# Mutating a nanobody against a TIGR02301 family protein

Our target was a TIGR02301 family protein from Sphingomonadales.

Target sequence: MSLKSMVALAGLGAALLAAPGTAPAQLFVTDPVVVSGPIEATDELAGLPLPGATPVENRAHLLWNLRAGLNVAALQCQFSPSLRTVDNYNTLINQHARELAAAYTALQGYFRRAGARAPGGNFDRYSTITYQEFSTMRSQFAFCQTAARIGKEALFTRRGELTNLAAARMRELRSSLLPMVDRYAFDRQPVILSPIVLGAPARRDCSQLRGRDRRDCERAN

Starting nanobody, numbered sequentially along the chain: QVQLVESGGGLVQAGGSLKVSCAASGRILGLLDVAWFRQAPGKEREFVSGISMEGRTKYADSVKGRFTISRDNTKNTVSLQMDSLKPEDTAVYYCAAGLGWYLLIRGLRGRHYWGQGTQVTVSS

Structure prediction before any mutation:
Amino acid sequence: MSLKSMVALAGLGAALLAAPGTAPAQLFVTDPVVVSGPIEATDELAGLPLPGATPVENRAHLLWNLRAGLNVAALQCQFSPSLRTVDNYNTLINQHARELAAAYTALQGYFRRAGARAPGGNFDRYSTITYQEFSTMRSQFAFCQTAARIGKEALFTRRGELTNLAAARMRELRSSLLPMVDRYAFDRQPVILSPIVLGAPARRDCSQLRGRDRRDCERAN
Amino acid sequence: QVQLVESGGGLVQAGGSLKVSCAASGRILGLLDVAWFRQAPGKEREFVSGISMEGRTKYADSVKGRFTISRDNTKNTVSLQMDSLKPEDTAVYYCAAGLGWYLLIRGLRGRHYWGQGTQVTVSS
Repeated sequence: MSLKSMVALAGLGAALLAAPGTAPAQLFVTDPVVVSGPIEATDELAGLPLPGATPVENRAHLLWNLRAGLNVAALQCQFSPSLRTVDNYNTLINQHARELAAAYTALQGYFRRAGARAPGGNFDRYSTITYQEFSTMRSQFAFCQTAARIGKEALFTRRGELTNLAAARMRELRSSLLPMVDRYAFDRQPVILSPIVLGAPARRDCSQLRGRDRRDCERAN
Repeated sequence: QVQLVESGGGLVQAGGSLKVSCAASGRILGLLDVAWFRQAPGKEREFVSGISMEGRTKYADSVKGRFTISRDNTKNTVSLQMDSLKPEDTAVYYCAAGLGWYLLIRGLRGRHYWGQGTQVTVSS
């Protein structure tokens, strides 16, 4: 273990010290955190609670909520046409029409049986609230990318299996609605629009501001 | 941005028929619940008819049996066939579309898209 080992370590050490200039770029190119993992149809992540729902009705609820989220994305993500959210949604609702119709029928049965005790009091209010949950986004970028990926995946899902996709992907879809805080609340670019650095390569220096002005400056970063 | 365009308005004699249509930019109208509203001079805008994404229909009492709302899957349009027209049907007819049937058919605030309207005039 001689002088030759010391030369190799010195070379590696110098390379590690040359990285500080990339931090702002790494912030802007880092993908949002999307939490993965399957859920059961009775999970609170599926949507509004359905007291007294049967297993069939809980699975219909899960599928209905996936469809609602992908529908909202088709309307809200049109600013990025390369995500193809509209075309994929139109295709998937035709491809999976039988399974979707069965889910709708099961939910109608639940709301007829449960009456005023059901969430929202009736199916129309339940559906409206469900759409509003997906429309109240704090990070449109993450939602649009995630929904586009799931909508495309639905096109390669066998007929009769769309509810299984919903179980596999609902956690990802719901978590994409939450803001990702990476230093100063900047959002990411859509995946298909090449991940350019959003927000400028340098952040404003807020340390010279005081009170509300500083808070506003930091919020804008 | 969704843009809605109404067409098919005009002048017709009482007892006549007219068809108004609603089209959207892009292939998105089938993704939306759609409703027709009308506004006569000096009156508030009122609900006329609606059709949900699932095909459920609703009609105001004043038009039941005379008006028929429909979707055309191949043309991405929603149409309102108006038969047995009366002078009191004279109004500007507006297409509205959105997600959330409950809010839409009640004309309540929500994420709705509105057309600019088409004039329907029924002479006596």

Every structure and outcome here was computed rather than measured, with effects on binding judged from models of the complex.

## Step 1: S52N

We began with S52N in the nanobody's CDR2, where Ser52 had no steady contact with the target. Our calculations indicated that the mutation favored complex formation, and it became the baseline. Asn52 made no steady contact either, so the contacts did not explain the gain.

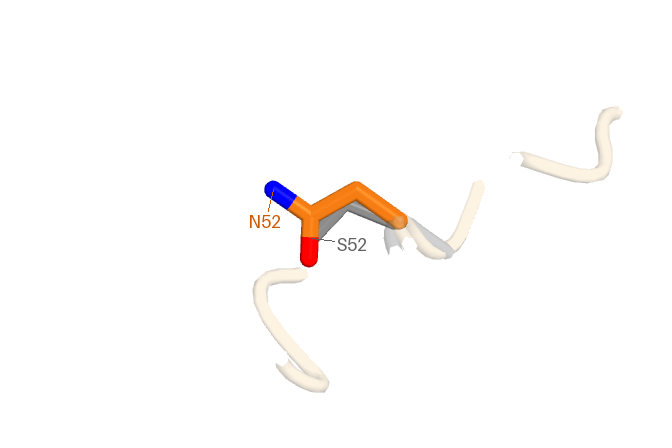
S52N, with the old binder laid onto the new pose: old side chain gray, new orange, and no target residue (blue in these close-ups) near enough to draw. The close-ups each come from a single predicted structure, whose polar contacts are dashed; the text follows the consensus of the predictions, so the two can differ.

## Step 2: R27H and L108K

In CDR1, Arg27 hydrogen-bonded through its backbone to the target's Asn90, while Leu108 in CDR3 had no steady partner. For R27H with L108K, the model returned essentially unaltered binding, so we kept the baseline. His27 made the same bond, and Lys108 found no partner. A backbone bond can survive a change of side chain, which probably explains the tolerance.

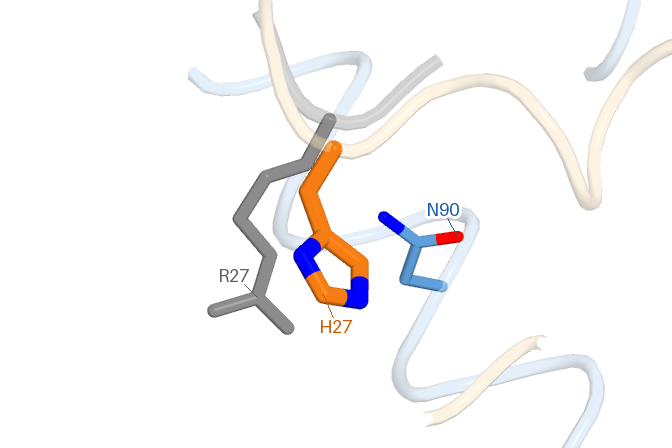
R27H beside the target's Asn90.

## Step 3: L31A and K58E

Leu31 in CDR1 lay against the target's Leu75 and Tyr89, with a backbone hydrogen bond to Asn71. Lys58 in CDR2 had no lasting contact. With L31A and K58E applied, binding was expected to persist about unchanged, and the baseline stayed.

Ala31 lost Leu75 but kept the rest, and Glu58 remained unengaged. The pose shifted and the nanobody's Ile28 reached the target's Ala74, perhaps compensating for the shorter side chain.

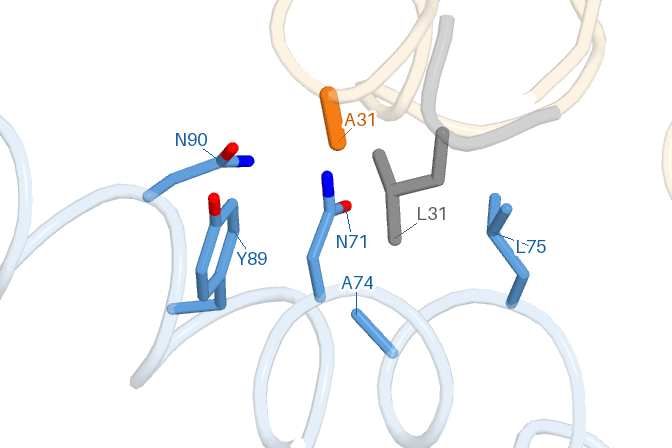
L31A among the target's Asn71, Ala74, Leu75 and Tyr89.

## Step 4: L31M and I105L

Next, L31M changed that same leucine, while I105L changed a CDR3 residue with no steady target contact. The calculations indicated that this pair favored the complex, and both were carried forward.

Met31 kept the leucine's contacts and added the target's Ala74. Leu105 stayed unengaged, and the nanobody's Trp101 lost a backbone hydrogen bond to Thr128. A long, flexible, nonpolar side chain plausibly covered this hydrophobic patch better, although we could not separate the two mutations.

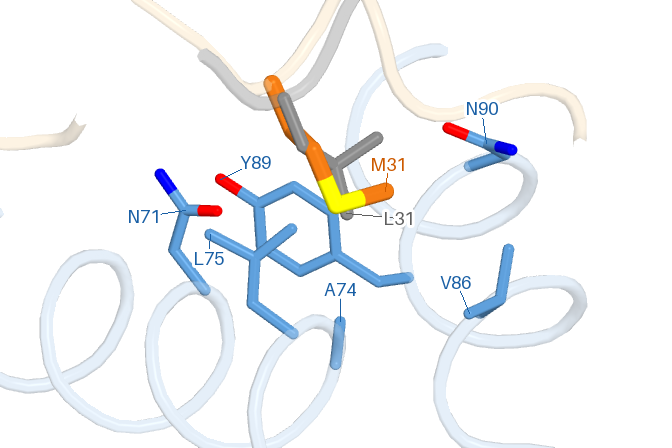
L31M with the target's Asn71, Ala74, Leu75 and Tyr89.

## Step 5: M31S and Y113I

M31S replaced the methionine resting on the target's Ala74, Leu75 and Tyr89, and Y113I replaced a CDR3 tyrosine that only grazed Leu75. The model reported severely impaired binding, and we discarded both.

Ser31 held on to Asn71 and Tyr89 alone, while Ile113 still grazed Leu75. The nanobody's Ile28 gained Ala74, and Trp101 recovered its bond to Thr128. Since alanine had been tolerated at 31, size alone seemed an insufficient explanation; serine's polarity or the loss of Tyr113 may have mattered.

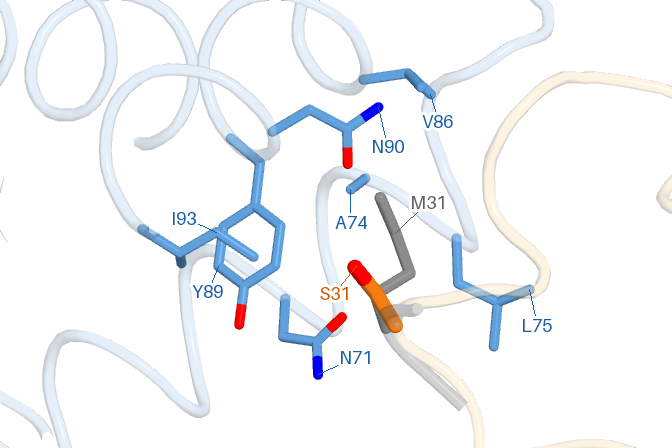
M31S facing the target's Asn71, Ala74, Leu75 and Tyr89.

## Step 6: G100I

Gly100 in CDR3 just brushed the target's Thr128 and Tyr131. With G100I in place, binding was predicted to weaken, so glycine stayed.

Ile100 settled against Thr128, and the nanobody's Glu54 gained a salt bridge to Arg67. However, its Leu103 lost Thr128 and its Met53 lost Tyr131. The bulky, branched side chain apparently made its own contact at its neighbors' expense.

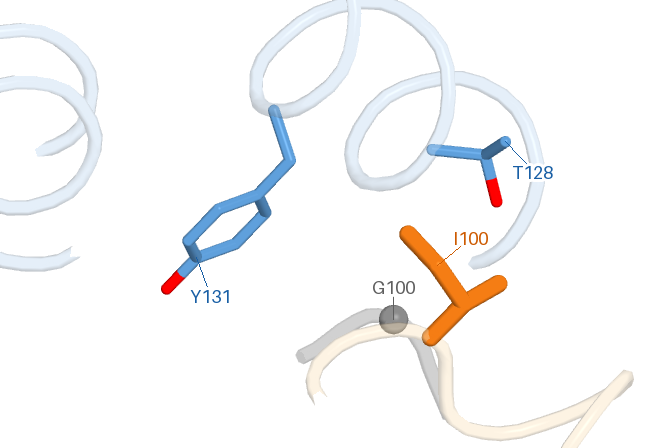
G100I next to the target's Thr128 and Tyr131.

## Step 7: R56S, G100H and Y113R

Here R56S changed the CDR2 arginine that formed a salt bridge with the target's Asp124, while G100H and Y113R changed two residues with only glancing contacts. By our calculations, the trio strongly disfavored complex formation and was dropped.

The nanobody adopted a different pose. Ser56 hydrogen-bonded to the target's Tyr104, His100 met Asp124 and Ser127, and Arg113 had no steady partner. Losing the charge pair may have contributed, but no single mutation could be blamed.

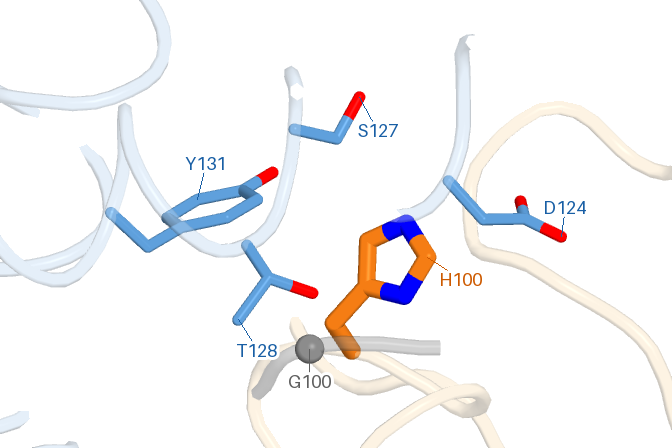
G100H near the target's Asp124, Ser127, Thr128 and Tyr131, with the old binder laid onto the new pose.

## Step 8: E54L, L99M and Y102F

This step combined E54L in CDR2 with L99M and Y102F in CDR3. Glu54 had touched the target's Trp64 and Tyr104, and Leu99 had touched Asn71, Val72, Leu75 and Tyr131. Tyr102 had lain against Asp124 and Arg125, hydrogen-bonding to Arg125 and, through its backbone, to Thr128. Modelled binding was greatly impaired, and the baseline stood.

Leu54 kept both aromatic partners, but Met99 lost Asn71. Phe102 stayed with Arg125 and Thr128 while losing Asp124 and the bond to Arg125, and Trp101 regained its backbone bond to Thr128. The missing tyrosine hydroxyl was one plausible cost on such a charged surface.

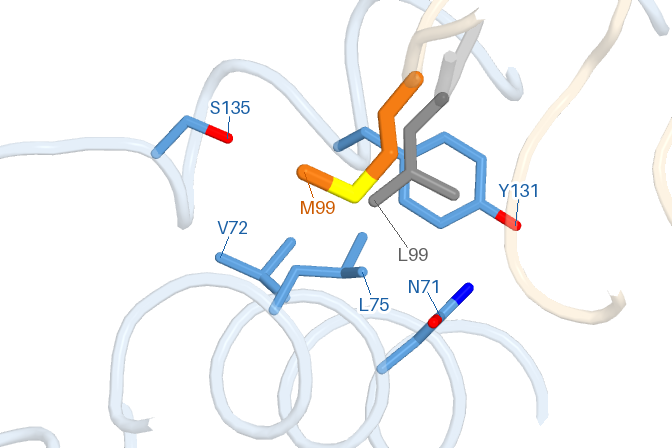
L99M among the target's Asn71, Val72, Leu75 and Tyr131.

## Step 9: G100N

G100N put a polar amide where glycine skimmed the target's Thr128 and Tyr131. Once it was applied, binding was expected to weaken, and we did not keep it.

Asn100 rested on Thr128 in a shifted pose. The nanobody's Glu54 paired with Arg67, and its Trp101 hydrogen-bonded to Asp124. These added contacts did not explain the decline.

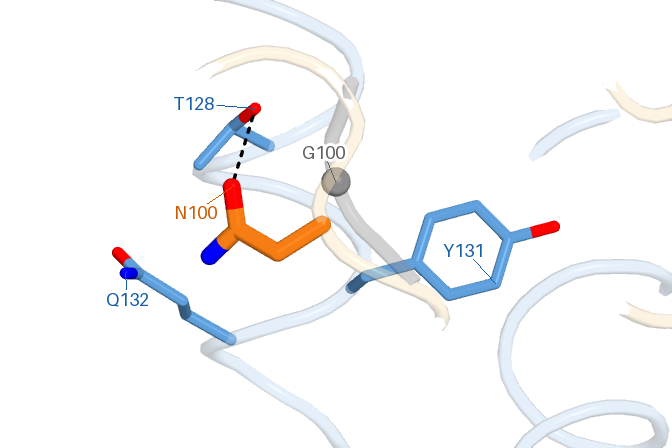
G100N beside the target's Thr128, Tyr131 and Gln132.

## Step 10: L32F, G100L and Y102R

L32F changed a CDR1 residue touching the target's Leu75, G100L changed the glycine near Thr128, and Y102R changed the tyrosine bonded to Arg125 and Thr128. The calculations indicated that the complex was heavily disfavored, so none was retained.

Phe32 kept Leu75 and Leu100 met Thr128. Arg102 touched Asp124, but lost both hydrogen bonds and brought its positive charge close to Arg125. As the pose shifted, the nanobody's Met31 and Asn52 gained contacts, while Leu99 lost Val72 and Leu103 lost Thr128. Charge repulsion and disturbed CDR3 packing probably both contributed.

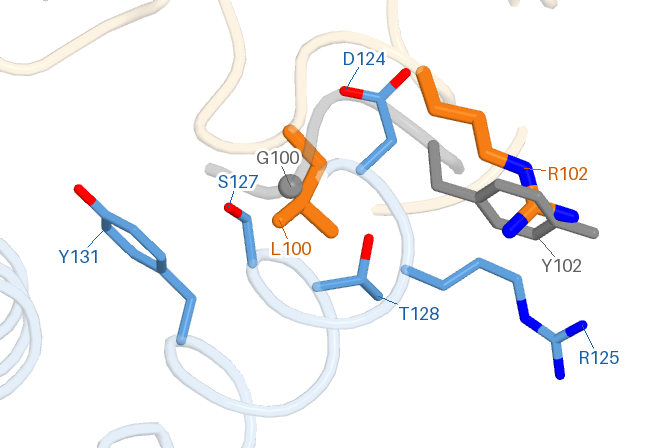
Y102R and G100L against the target's Asp124, Arg125, Thr128 and Tyr131.

## Step 11: M31L, M53K and K58E

M31L restored leucine at the target's Leu75 patch, M53K replaced a CDR2 methionine lying on Tyr131, and K58E changed an unengaged lysine. The model's verdict was impaired binding, and the baseline remained.

Leu31 retained all of methionine's partners. Lys53 touched Asn71 and Tyr131 and hydrogen-bonded to the latter, Glu58 stayed free, and Glu54 paired with the target's Arg67. Partly burying a lysine could have been costly, but the contacts offered no clear cause.

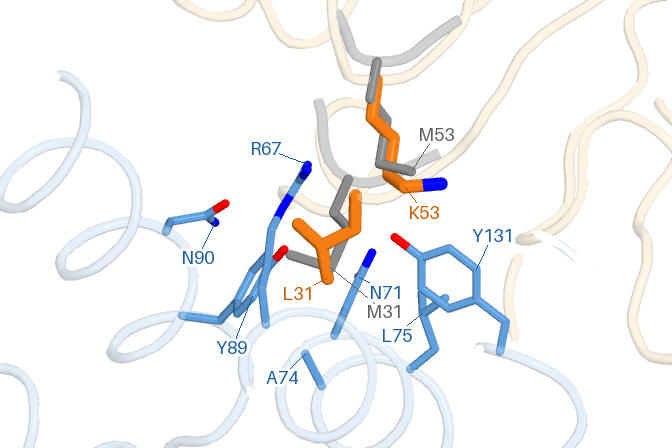
M31L and M53K with the target's Arg67, Asn71, Leu75, Tyr89 and Tyr131.

## Step 12: L32S

L32S put a small polar residue where the nanobody's Leu32 leaned on the target's Leu75. With this mutation, predicted binding held roughly steady, and we kept the baseline.

Ser32 only grazed Leu75, the pose shifted, and Trp101 regained its backbone bond to Thr128. Leu32 seemed dispensable, perhaps because the nanobody's Ile28, Met31 and Leu99 also covered Leu75.

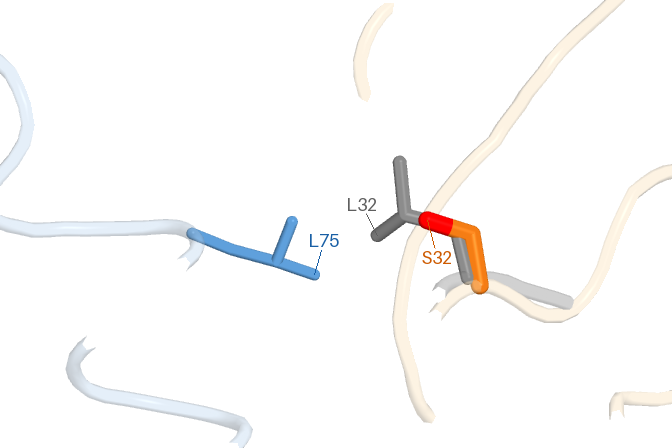
L32S near the target's Leu75, with the old binder laid onto the new pose.

## Step 13: K58E, R109Q and R111K

K58E and R109Q changed residues without steady contacts, in CDR2 and CDR3 respectively. R111K changed a CDR3 arginine that, in this baseline, only skimmed the target's Gln76 and Met137. Our calculations indicated that the set favored complex formation, and all three entered the baseline.

The pose shifted and Lys111 hydrogen-bonded to Gln76, while Glu58 and Gln109 stayed unengaged. That bond may have helped, as may the lower positive charge; no variant isolated either effect.

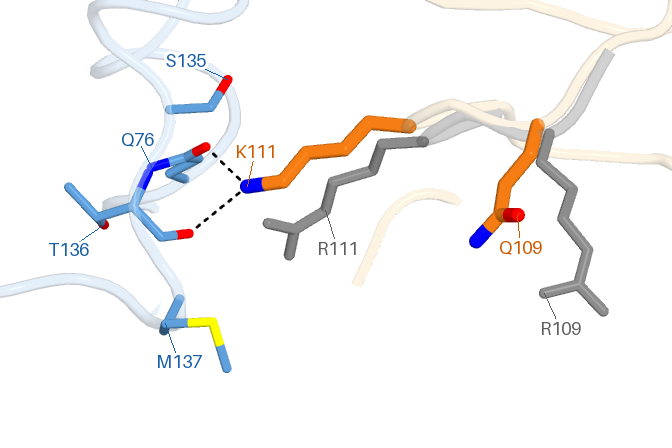
R111K and R109Q with the target's Gln76, Ser135, Thr136 and Met137.

## Step 14: L99S

L99S changed the CDR3 leucine spanning the target's Asn71, Val72, Leu75 and Tyr131. The model returned impaired binding, so leucine stayed.

In a shifted pose, Ser99 kept only Tyr131. Serine was probably too short and polar to fill this largely hydrophobic site.

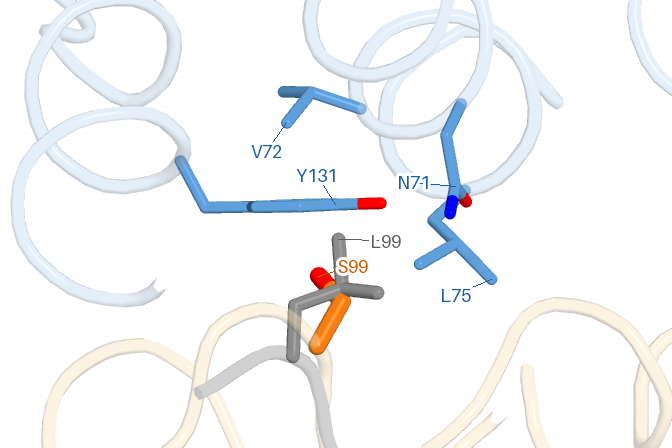
L99S facing the target's Asn71, Val72, Leu75 and Tyr131.

## Step 15: M53E, L103S and Y113F

M53E, L103S and Y113F changed residues that respectively lay on the target's Tyr131, rested on Thr128 and grazed Leu75. With all three applied, binding was expected to weaken sharply, and we set them aside.

Glu53 formed a salt bridge with Arg67 and a hydrogen bond with Tyr131. Ser103 held Thr128 only through its backbone, and Phe113 had no steady contact. In the shifted pose, the nanobody's Tyr102 and Lys111 gained packing on Thr128 and Gln76, but Tyr102 lost its bond to Arg125. The new polar contacts apparently could not replace what was lost.

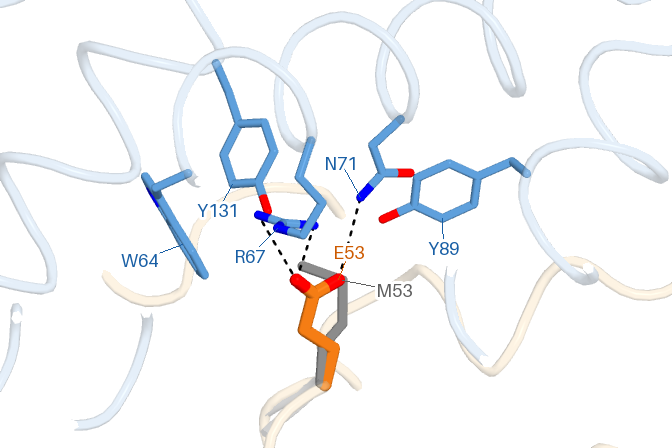
M53E among the target's Arg67, Asn71 and Tyr131, with the old binder laid onto the new pose.

## Step 16: E54V, R56G and G100Q

E54V changed the glutamate touching the target's Tyr104, R56G the arginine paired with Asp124, and G100Q the glycine near Thr128. By our calculations, the combination strongly disfavored the complex, and the baseline held.

The pose shifted. Val54 touched Trp64 and Tyr104, Gly56 had no steady contact, and Gln100 met Thr128 as the nanobody's Leu103 lost it. Either the missing salt bridge or crowding at Thr128 could have contributed.

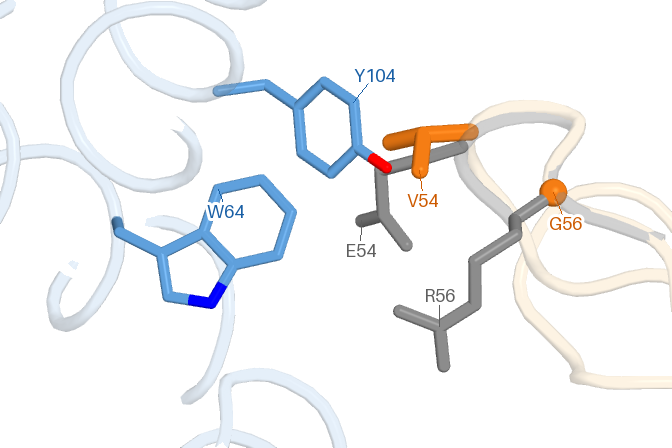
E54V and R56G beside the target's Trp64 and Tyr104, with the old binder laid onto the new pose.

## Step 17: G100D

G100D placed an acidic side chain where glycine brushed the target's Thr128 and Tyr131. Modelled binding was essentially unaltered, and glycine remained in the baseline.

Asp100 rested on Thr128, the pose shifted, and the nanobody's Leu99 lost Asn71. The position could evidently accept a side chain, although the contacts did not show why aspartate fared better than the similarly sized asparagine.

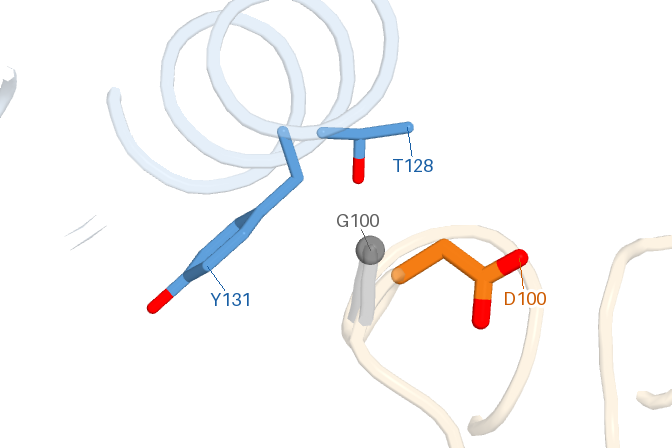
G100D next to the target's Thr128 and Tyr131.

## What this target wants from a binder

The best design came from step 13 and carried L31M, S52N, K58E, I105L, R109Q and R111K. Its predicted binding was far better than the starting nanobody's, with a confidently modelled interface.

Final sequence: QVQLVESGGGLVQAGGSLKVSCAASGRILGMLDVAWFRQAPGKEREFVSGINMEGRTEYADSVKGRFTISRDNTKNTVSLQMDSLKPEDTAVYYCAAGLGWYLLLRGLQGKHYWGQGTQVTVSS

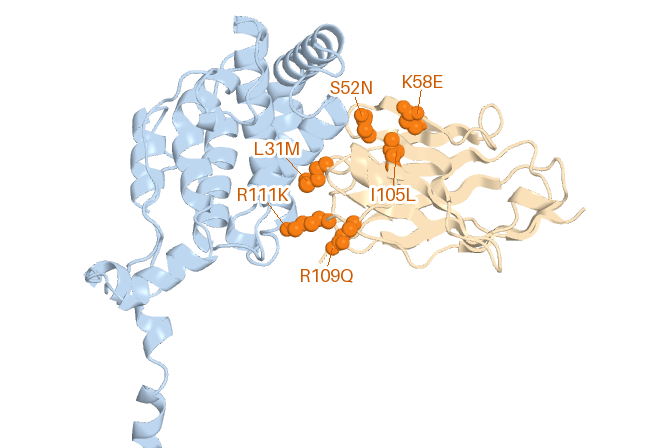
The final complex, with the target pale blue, the binder pale orange and side chains that differ from the start as orange spheres.

The predictions favored nonpolar cover for the helical surface around the target's Leu75. The nanobody's Leu99 had the clearest support, reaching across to Tyr131. Ile28 and Met31 shared that cover, while Leu32 was replaceable. Nearby, the backbones of binder residues 27 and 31 bonded to Asn90 and Asn71.

Elsewhere, the favored design placed Met53 on the target's Tyr131, Glu54 on Tyr104, Trp101 on Asp124 and Leu103 on Thr128. Its polar anchors were a positive Arg56 for Asp124, a hydrogen-bonding Tyr102 for Arg125 and Lys111 for Gln76. Evidence for these was weaker, because Trp101 was never mutated and the others changed only in combinations.

The models argued against serine at binder position 99 and isoleucine or asparagine at 100, where glycine or aspartate did best. More tentatively, they discouraged serine at 31, a charge at 53, removing Arg56 and placing a positive residue beside the target's Arg125. Above all, they favored preserving the existing packing, since added contacts often came without any predicted gain in binding.